Side-chain substitutions in a nanobody against a DUF4936 family protein

The surface covered by the binder is formed mainly by two helical stretches of a DUF4936 family protein from Bacillales. One presents alanine and methionine beside a glutamate, while the other is largely polar and acidic. The binder is a nanobody of 119 residues, with binding loops CDR1, CDR2 and CDR3.

Target sequence: MLTVFIEYKLDTEKRSHALRLLTSMAGRMEAMGAHQYRLMEGLDQPGLFVETFEVETVQIYEEIKANRLADQDFCDCISGGAAKLHVWAFRPA

Starting nanobody: EVQLVESGGGLVQPGGSLRLSCAASGFTFSVSLMSWVRQAPGKGLEWVATIYPKKGITDYVDSVKGRFTISRDNAKKSLYLQMNSLRAEDTAVYYCAKGVFNKNQFLSRGQGTLVTVSS

Computed backbone of the complex, before any changes:
């Protein structure tokens, strides 16, 4: 089981649009094999968001990463665009 | 090394049906998002349908909703498109694609299979 983190800062002027897109993100990620999806905003960093979920395999992680980086509608809401969508996976230590 | 081979195209009359198949190899099919795209004569690529690897989630371009059904068989590493109530405007080369449809994300596709709908 791998834990995935997706981190980005939303463009302030596109925050509302991004949040509307995010209402369906849990279902999208679960349809790709994610479990226990959570969306969080930085306590001390307004506009900084982290999504976290678990996946069973590296292959699922890689498919999700490719999907998220190619999502132009969502990435256009990120300050700095897709280049600033940070996606990491961690295995138990 | 992704390989996708489409089949099942042909000539059919308006109102008819065809079932397209795609044999996949060189990747983990069971976790991949799979799509059908098509290219009509003289036009660009058009996304048709997508099937997610889990939960039977599918999505279709409006012009084919209710007429086309995308499906997959993970054990056979195969993708299908059942096309019913075919119309002349469905005439195109149909491609099986691995990847996420977000306007232009078809990183791997096969050679295509021709569907001609003509009276």
């Amino acid at each position: 089981m791998l834990t995935v983190f997706i981190e980005y800062k939303l463009d302030t002027e596109k925050r509302s649009h991004a949040l509307r897109l995010l209402t369906s993100m849990a279902g999208r990620m679960e349809a790709m094999g994610a479990h226990q999806y959570r969306l969080m905003e930085g306590l001390d960093q307004p506009g900084l968001f982290v999504e976290t979920f678990e996946v069973e395999t590296v292959q699922i992680y890689e498919e999700i990463k490719a999907n998220r980086l190619a999502d132009q509608d969502f990435c256009d809401c990120i300050s700095g665009g897709a280049a600033k969508l940070h996606v990491w996976a961690f295995r138990p230590a | 090394e992704v390989q996708l081979v489409e089949s099942g195209g042909g000539l059919v009359q308006p109102g008819g049906s065809l079932r397209l198949s795609c044999a996949a190899s060189g990747f983990t099919f069971s976790v991949s998002l799979m799509s059908w795209v098509r290219q009509a004569p003289g036009k660009g690529l058009e996304w048709v349908a997508t099937i997610y690897p889990k939960k039977g989630i599918t999505d279709y371009v409006d012009s084919v909703k209710g007429r086309f059904t995308i499906s997959r068989d993970n054990a056979k590493k195969s993708l299908y498109l059942q096309m019913n109530s075919l119309r002349a405007e469905d005439t195109a080369v149909y491609y099986c694609a691995k990847g996420v449809f977000n306007k232009n994300q078809f990183l791997s596709r096969g050679q295509g299979t021709l569907v001609t709908v003509s009276s």

Every structure and binding outcome here comes from computation rather than measurement. Numbering is sequential along each chain, without an antibody scheme, and residues belong to the nanobody unless assigned to the target. Each round modifies the working design, the best so far, and is judged against it.

Round 1 combines S to N at position 32 with L to R at position 33, in CDR1. S32 grazes target E63, and L33 rests on target M32. Predicted affinity falls sharply, and no reliable pose emerges. A charge beside methionine may be unfavorable, but the two substitutions cannot be separated.

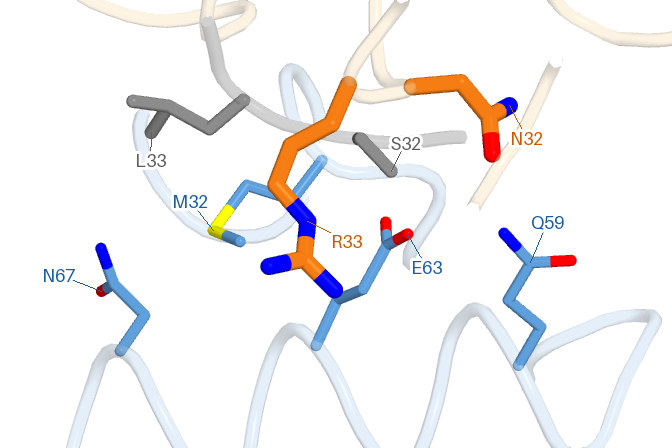
S32N and L33R with target M32, Q59, E63 and N67, showing old side chains in gray, new ones in orange and target residues in blue. Only one of the repeated predictions is pictured each time, with dashes for its possible hydrogen bonds; the text goes by what most predictions agree on, which may be fewer bonds.

Round 2 substitutes G to T at position 99, a CDR3 site without steady target contact. The modelled interface improves, and T99 joins the working design. Threonine only brushes target N67, and V31 loses target Q59, so contacts explain little. Replacing flexible glycine may steady the loop.

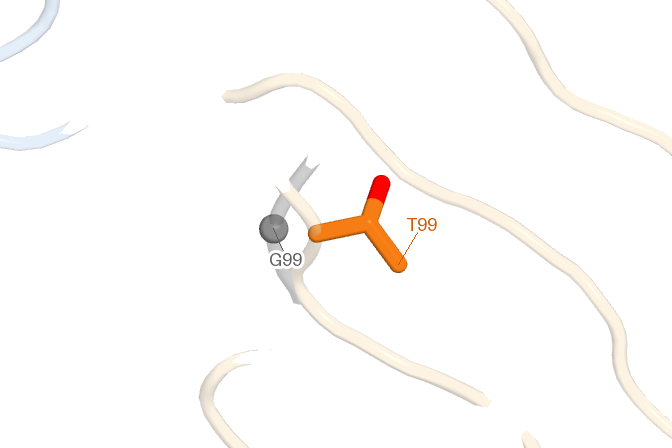
G99T, with the earlier binder overlaid on the new pose and no target residue near enough to draw.

In round 3, Y to I at position 52 replaces a CDR2 ring lying against target R28, A31 and M32. This is predicted to be severely damaging. The variant cannot be placed with confidence, which suggests that a short, branched side chain cannot cover the same surface.

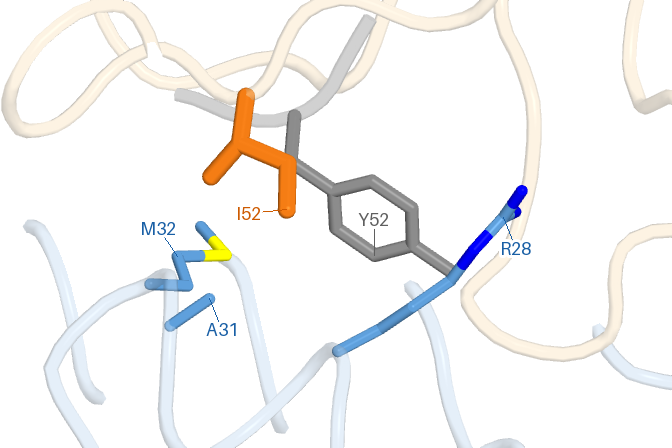
Y52I beside target R28, A31 and M32.

Round 4 changes Q to R at position 105 in CDR3. The glutamine hydrogen-bonds to the backbone of target A70 and Q72 and leans on the latter. Predicted binding is reduced. Arginine keeps only the bond to target A70, and F101 loses target M25. The amide probably fits this backbone better.

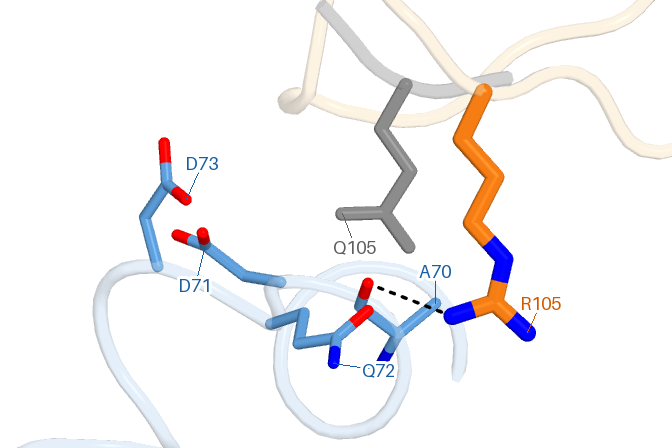
Q105R with target A70, D71, Q72 and D73.

Round 5 makes L to F at position 33, where leucine touches target M32. Predicted binding is essentially unchanged, and leucine stays. Phenylalanine adds target A31, and T28 and P53 gain contacts, but Y52 loses target R28, A31 and M32. Gains and losses appear to cancel.

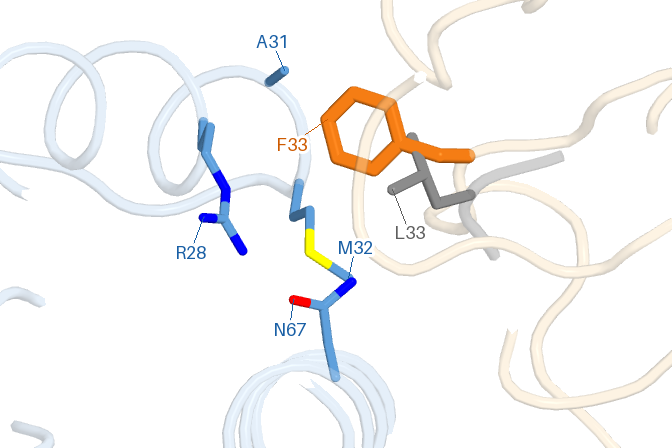
L33F among target R28, A31, M32 and N67.

Round 6 introduces T to D at position 99, where threonine lightly meets target N67. The modelled interface deteriorates greatly. Aspartate lies near target E63, which V31 no longer touches, and F101 loses target M25 and M29. Repulsion between the carboxylates plausibly displaces the loop.

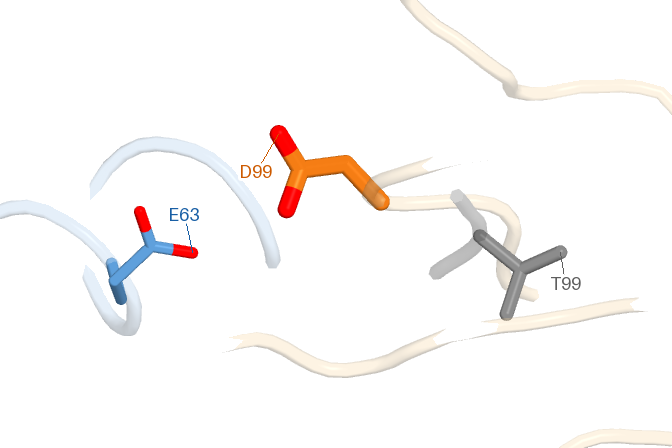
T99D near target E63.

In round 7, the substitution is F to V at position 101 in CDR3. Phenylalanine contacts target M25, R28, M29, M32, N67 and R68, and its backbone hydrogen-bonds to that asparagine. Predicted affinity falls steeply. Valine keeps the bond and touches target R28, N67 and D71 but none of the methionines, while L33 and Y52 also lose target M32. It seems too small for this hydrophobic patch.

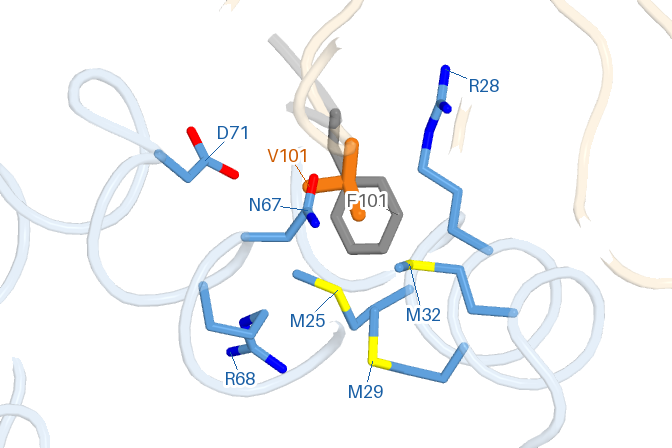
F101V with target M25, R28, M29, M32, N67, R68 and D71.

Round 8 changes N to S at position 102, a CDR3 residue that skims target D71 and D73. Predicted binding is improved, and S102 is carried forward. Serine touches the same pair just as lightly, while V100 gains target D71 and F101 stops packing against target N67. The smaller residue may let the loop settle differently.

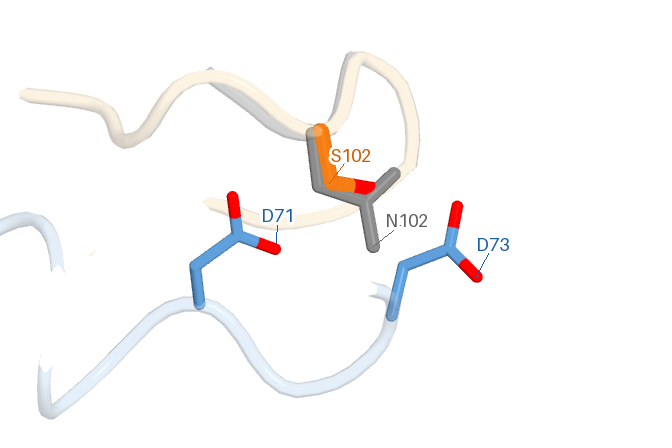
N102S beside target D71 and D73.

Round 9 makes S to Y at position 32, where serine now hydrogen-bonds to target E63. The modelled interface deteriorates badly, leaving no dependable pose. There is probably room here for a small hydroxyl side chain but not for a ring.

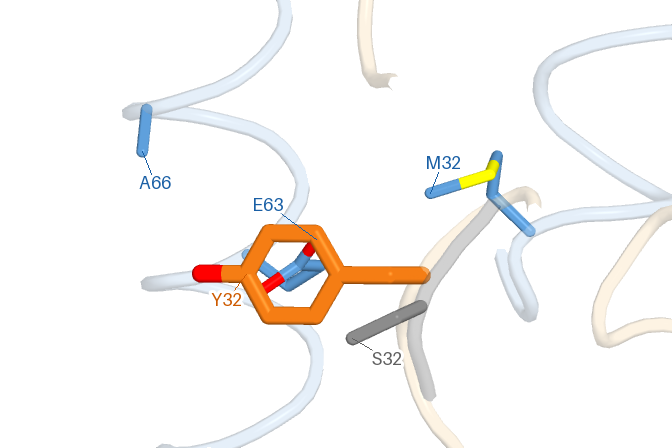
S32Y overlaid on the earlier pose, with target M32, E63 and A66.

Round 10 pairs K to R at position 54, in CDR2, with V to G at position 100, in CDR3. K54 touches target A31 and G33, sharing a backbone-to-backbone hydrogen bond with the alanine, and V100 lies against target N67, A70 and D71. Predicted binding is greatly reduced. Arginine preserves the lysine's contacts, whereas glycine scarcely reaches target N67. T99 loses a backbone bond to that residue, and F101 shifts onto it from target M25 and R28. Losing valine looks the likelier cause, though this round cannot isolate it.

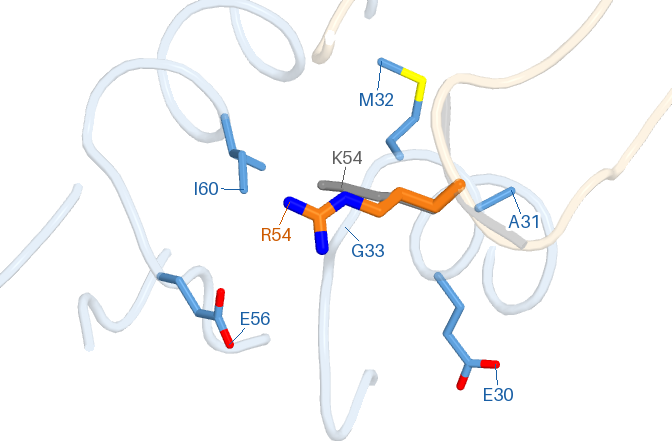
K54R with nearby target residues, including E30, A31, M32 and G33.

In round 11, P to E at position 53 replaces a CDR2 proline resting on target M32. Predicted affinity falls a long way, and the binder's placement becomes uncertain. Glutamate may both loosen the loop and bring charge against a nonpolar surface.

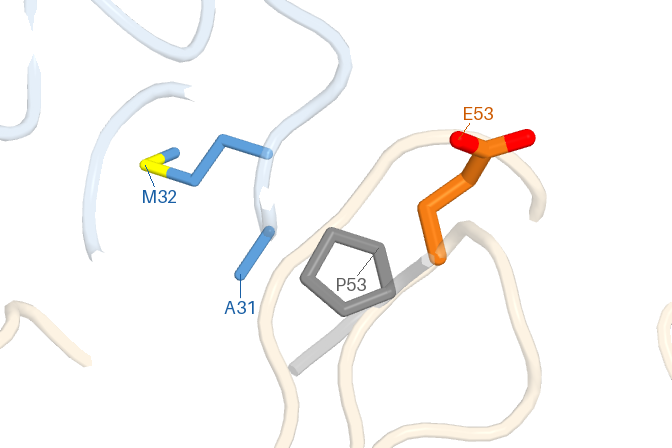
P53E beside target A31 and M32.

Round 12 combines V to H at position 31, in CDR1, with I to M at position 57, in CDR2. V31 touches target I60 and E63, and I57 touches target A31. Predicted affinity rises, and both substitutions enter the working design. Histidine adds target Q59, and methionine adds target G27 and R28. Elsewhere, P53 gains target A31, K55 packs against target E30, and the S102 backbone bonds to target D71. Broader coverage probably helps, but this round alone credits neither substitution.

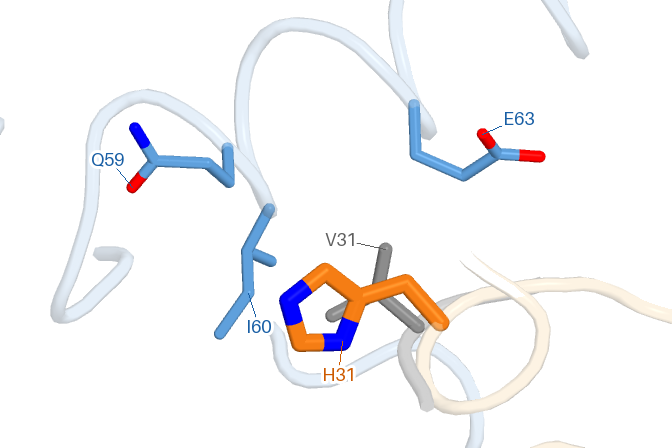
V31H with target Q59, I60 and E63.

Round 13 substitutes F to D at position 101, whose ring sits among target M25, R28, M29, M32 and R68. The change is predicted to be highly damaging. Aspartate loses that packing and lies near the like-charged target D71, while H31 and L33 also shed contacts. Repulsion probably compounds the loss of hydrophobic burial.

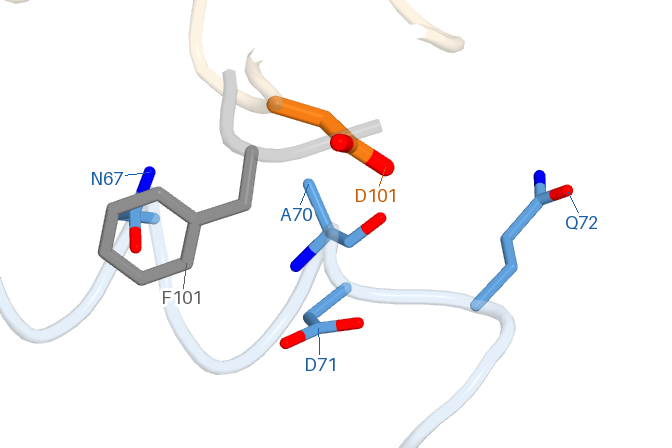
F101D with target N67, A70, D71 and Q72, the earlier binder overlaid on the new pose.

Round 14 makes H to V at position 31, where histidine meets target Q59, I60 and E63. The reversal is predicted to be tolerated, with little difference, and H31 stays. Valine touches only target E63, and the S102 backbone bond disappears. Since this costs so little, M57 probably supplies most of the gain in round 12.

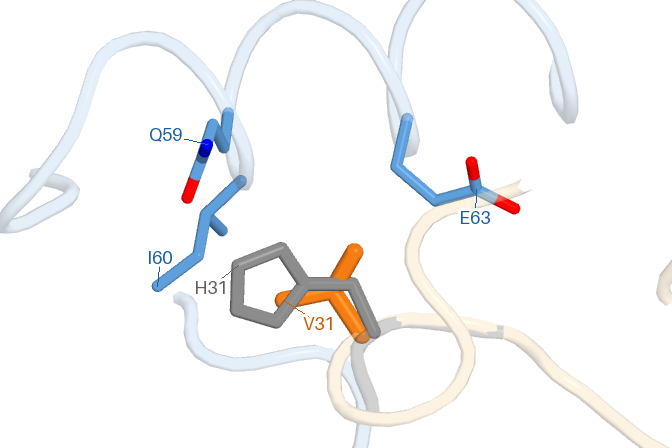
H31V beside target Q59, I60 and E63.

Round 15 introduces K to R at position 54 alone, where lysine contacts target A31 and G33. Predicted binding is about the same, and lysine is retained. Both contacts persist, as does the backbone bond, which needs no particular side chain. This points to glycine at position 100 as the liability in round 10.

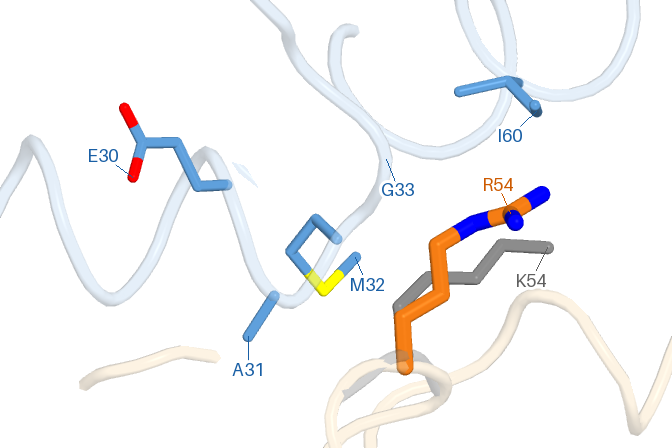
K54R with target E30, A31, M32, G33 and I60.

In round 16, M to Y at position 57 replaces a side chain spanning target G27, R28 and A31. The modelled interface deteriorates. Like the original isoleucine, tyrosine reaches only target A31, suggesting that a flexible, unbranched chain follows this helix better.

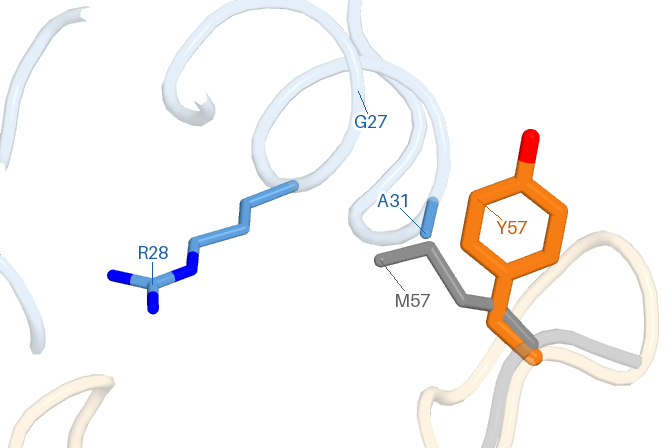
M57Y against target G27, R28 and A31.

Round 17 joins T to S at position 99 with F to Y at position 101. The T99 backbone bonds to target N67, and F101 occupies the methionine patch. Predicted affinity falls heavily. Serine makes no steady contact, and tyrosine lies instead against target A70 and D71, hydrogen-bonding to the latter. T28 and V100 gain contacts as H31 and Y52 lose some. The added hydroxyl may be unwelcome among methionines, although serine could also contribute.

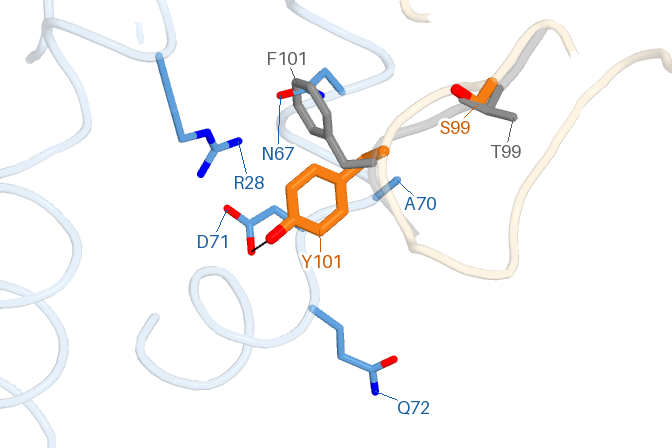
T99S and F101Y with target R28, N67, A70, D71 and Q72, the earlier binder overlaid on the new pose.

The best design overall is that of round 12, carrying H31, M57, T99 and S102. Its predicted binding is greatly improved over the start, and its interface is modelled with confidence.

Final nanobody: EVQLVESGGGLVQPGGSLRLSCAASGFTFSHSLMSWVRQAPGKGLEWVATIYPKKGMTDYVDSVKGRFTISRDNAKKSLYLQMNSLRAEDTAVYYCAKTVFSKNQFLSRGQGTLVTVSS

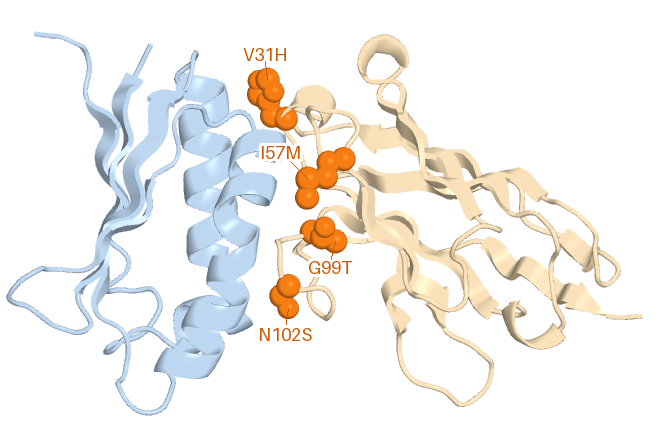
The final complex, with the target in pale blue, the binder in pale orange and the substituted side chains as orange spheres.

Against this target, the predictions favor a hydrophobic centre, with phenylalanine at position 101 against target M25, M29 and M32. Around it they favor the ring of Y52, proline at 53, flexible methionine at 57 and a nonpolar residue at 33, where leucine and phenylalanine serve about equally. On the polar helix, the preferred models have a small serine at 32, a salt bridge from K98 to target E63, and T99, V100, S102 and Q105 arranged along target N67 to Q72. Position 31 accepts histidine or valine, and position 54 lysine or arginine. The predictions disfavor acidic residues at 53, 99 and 101, smaller aliphatic replacements for the rings at 52 and 101, tyrosine at 32 or 57, arginine at 105 and, probably, glycine at 100.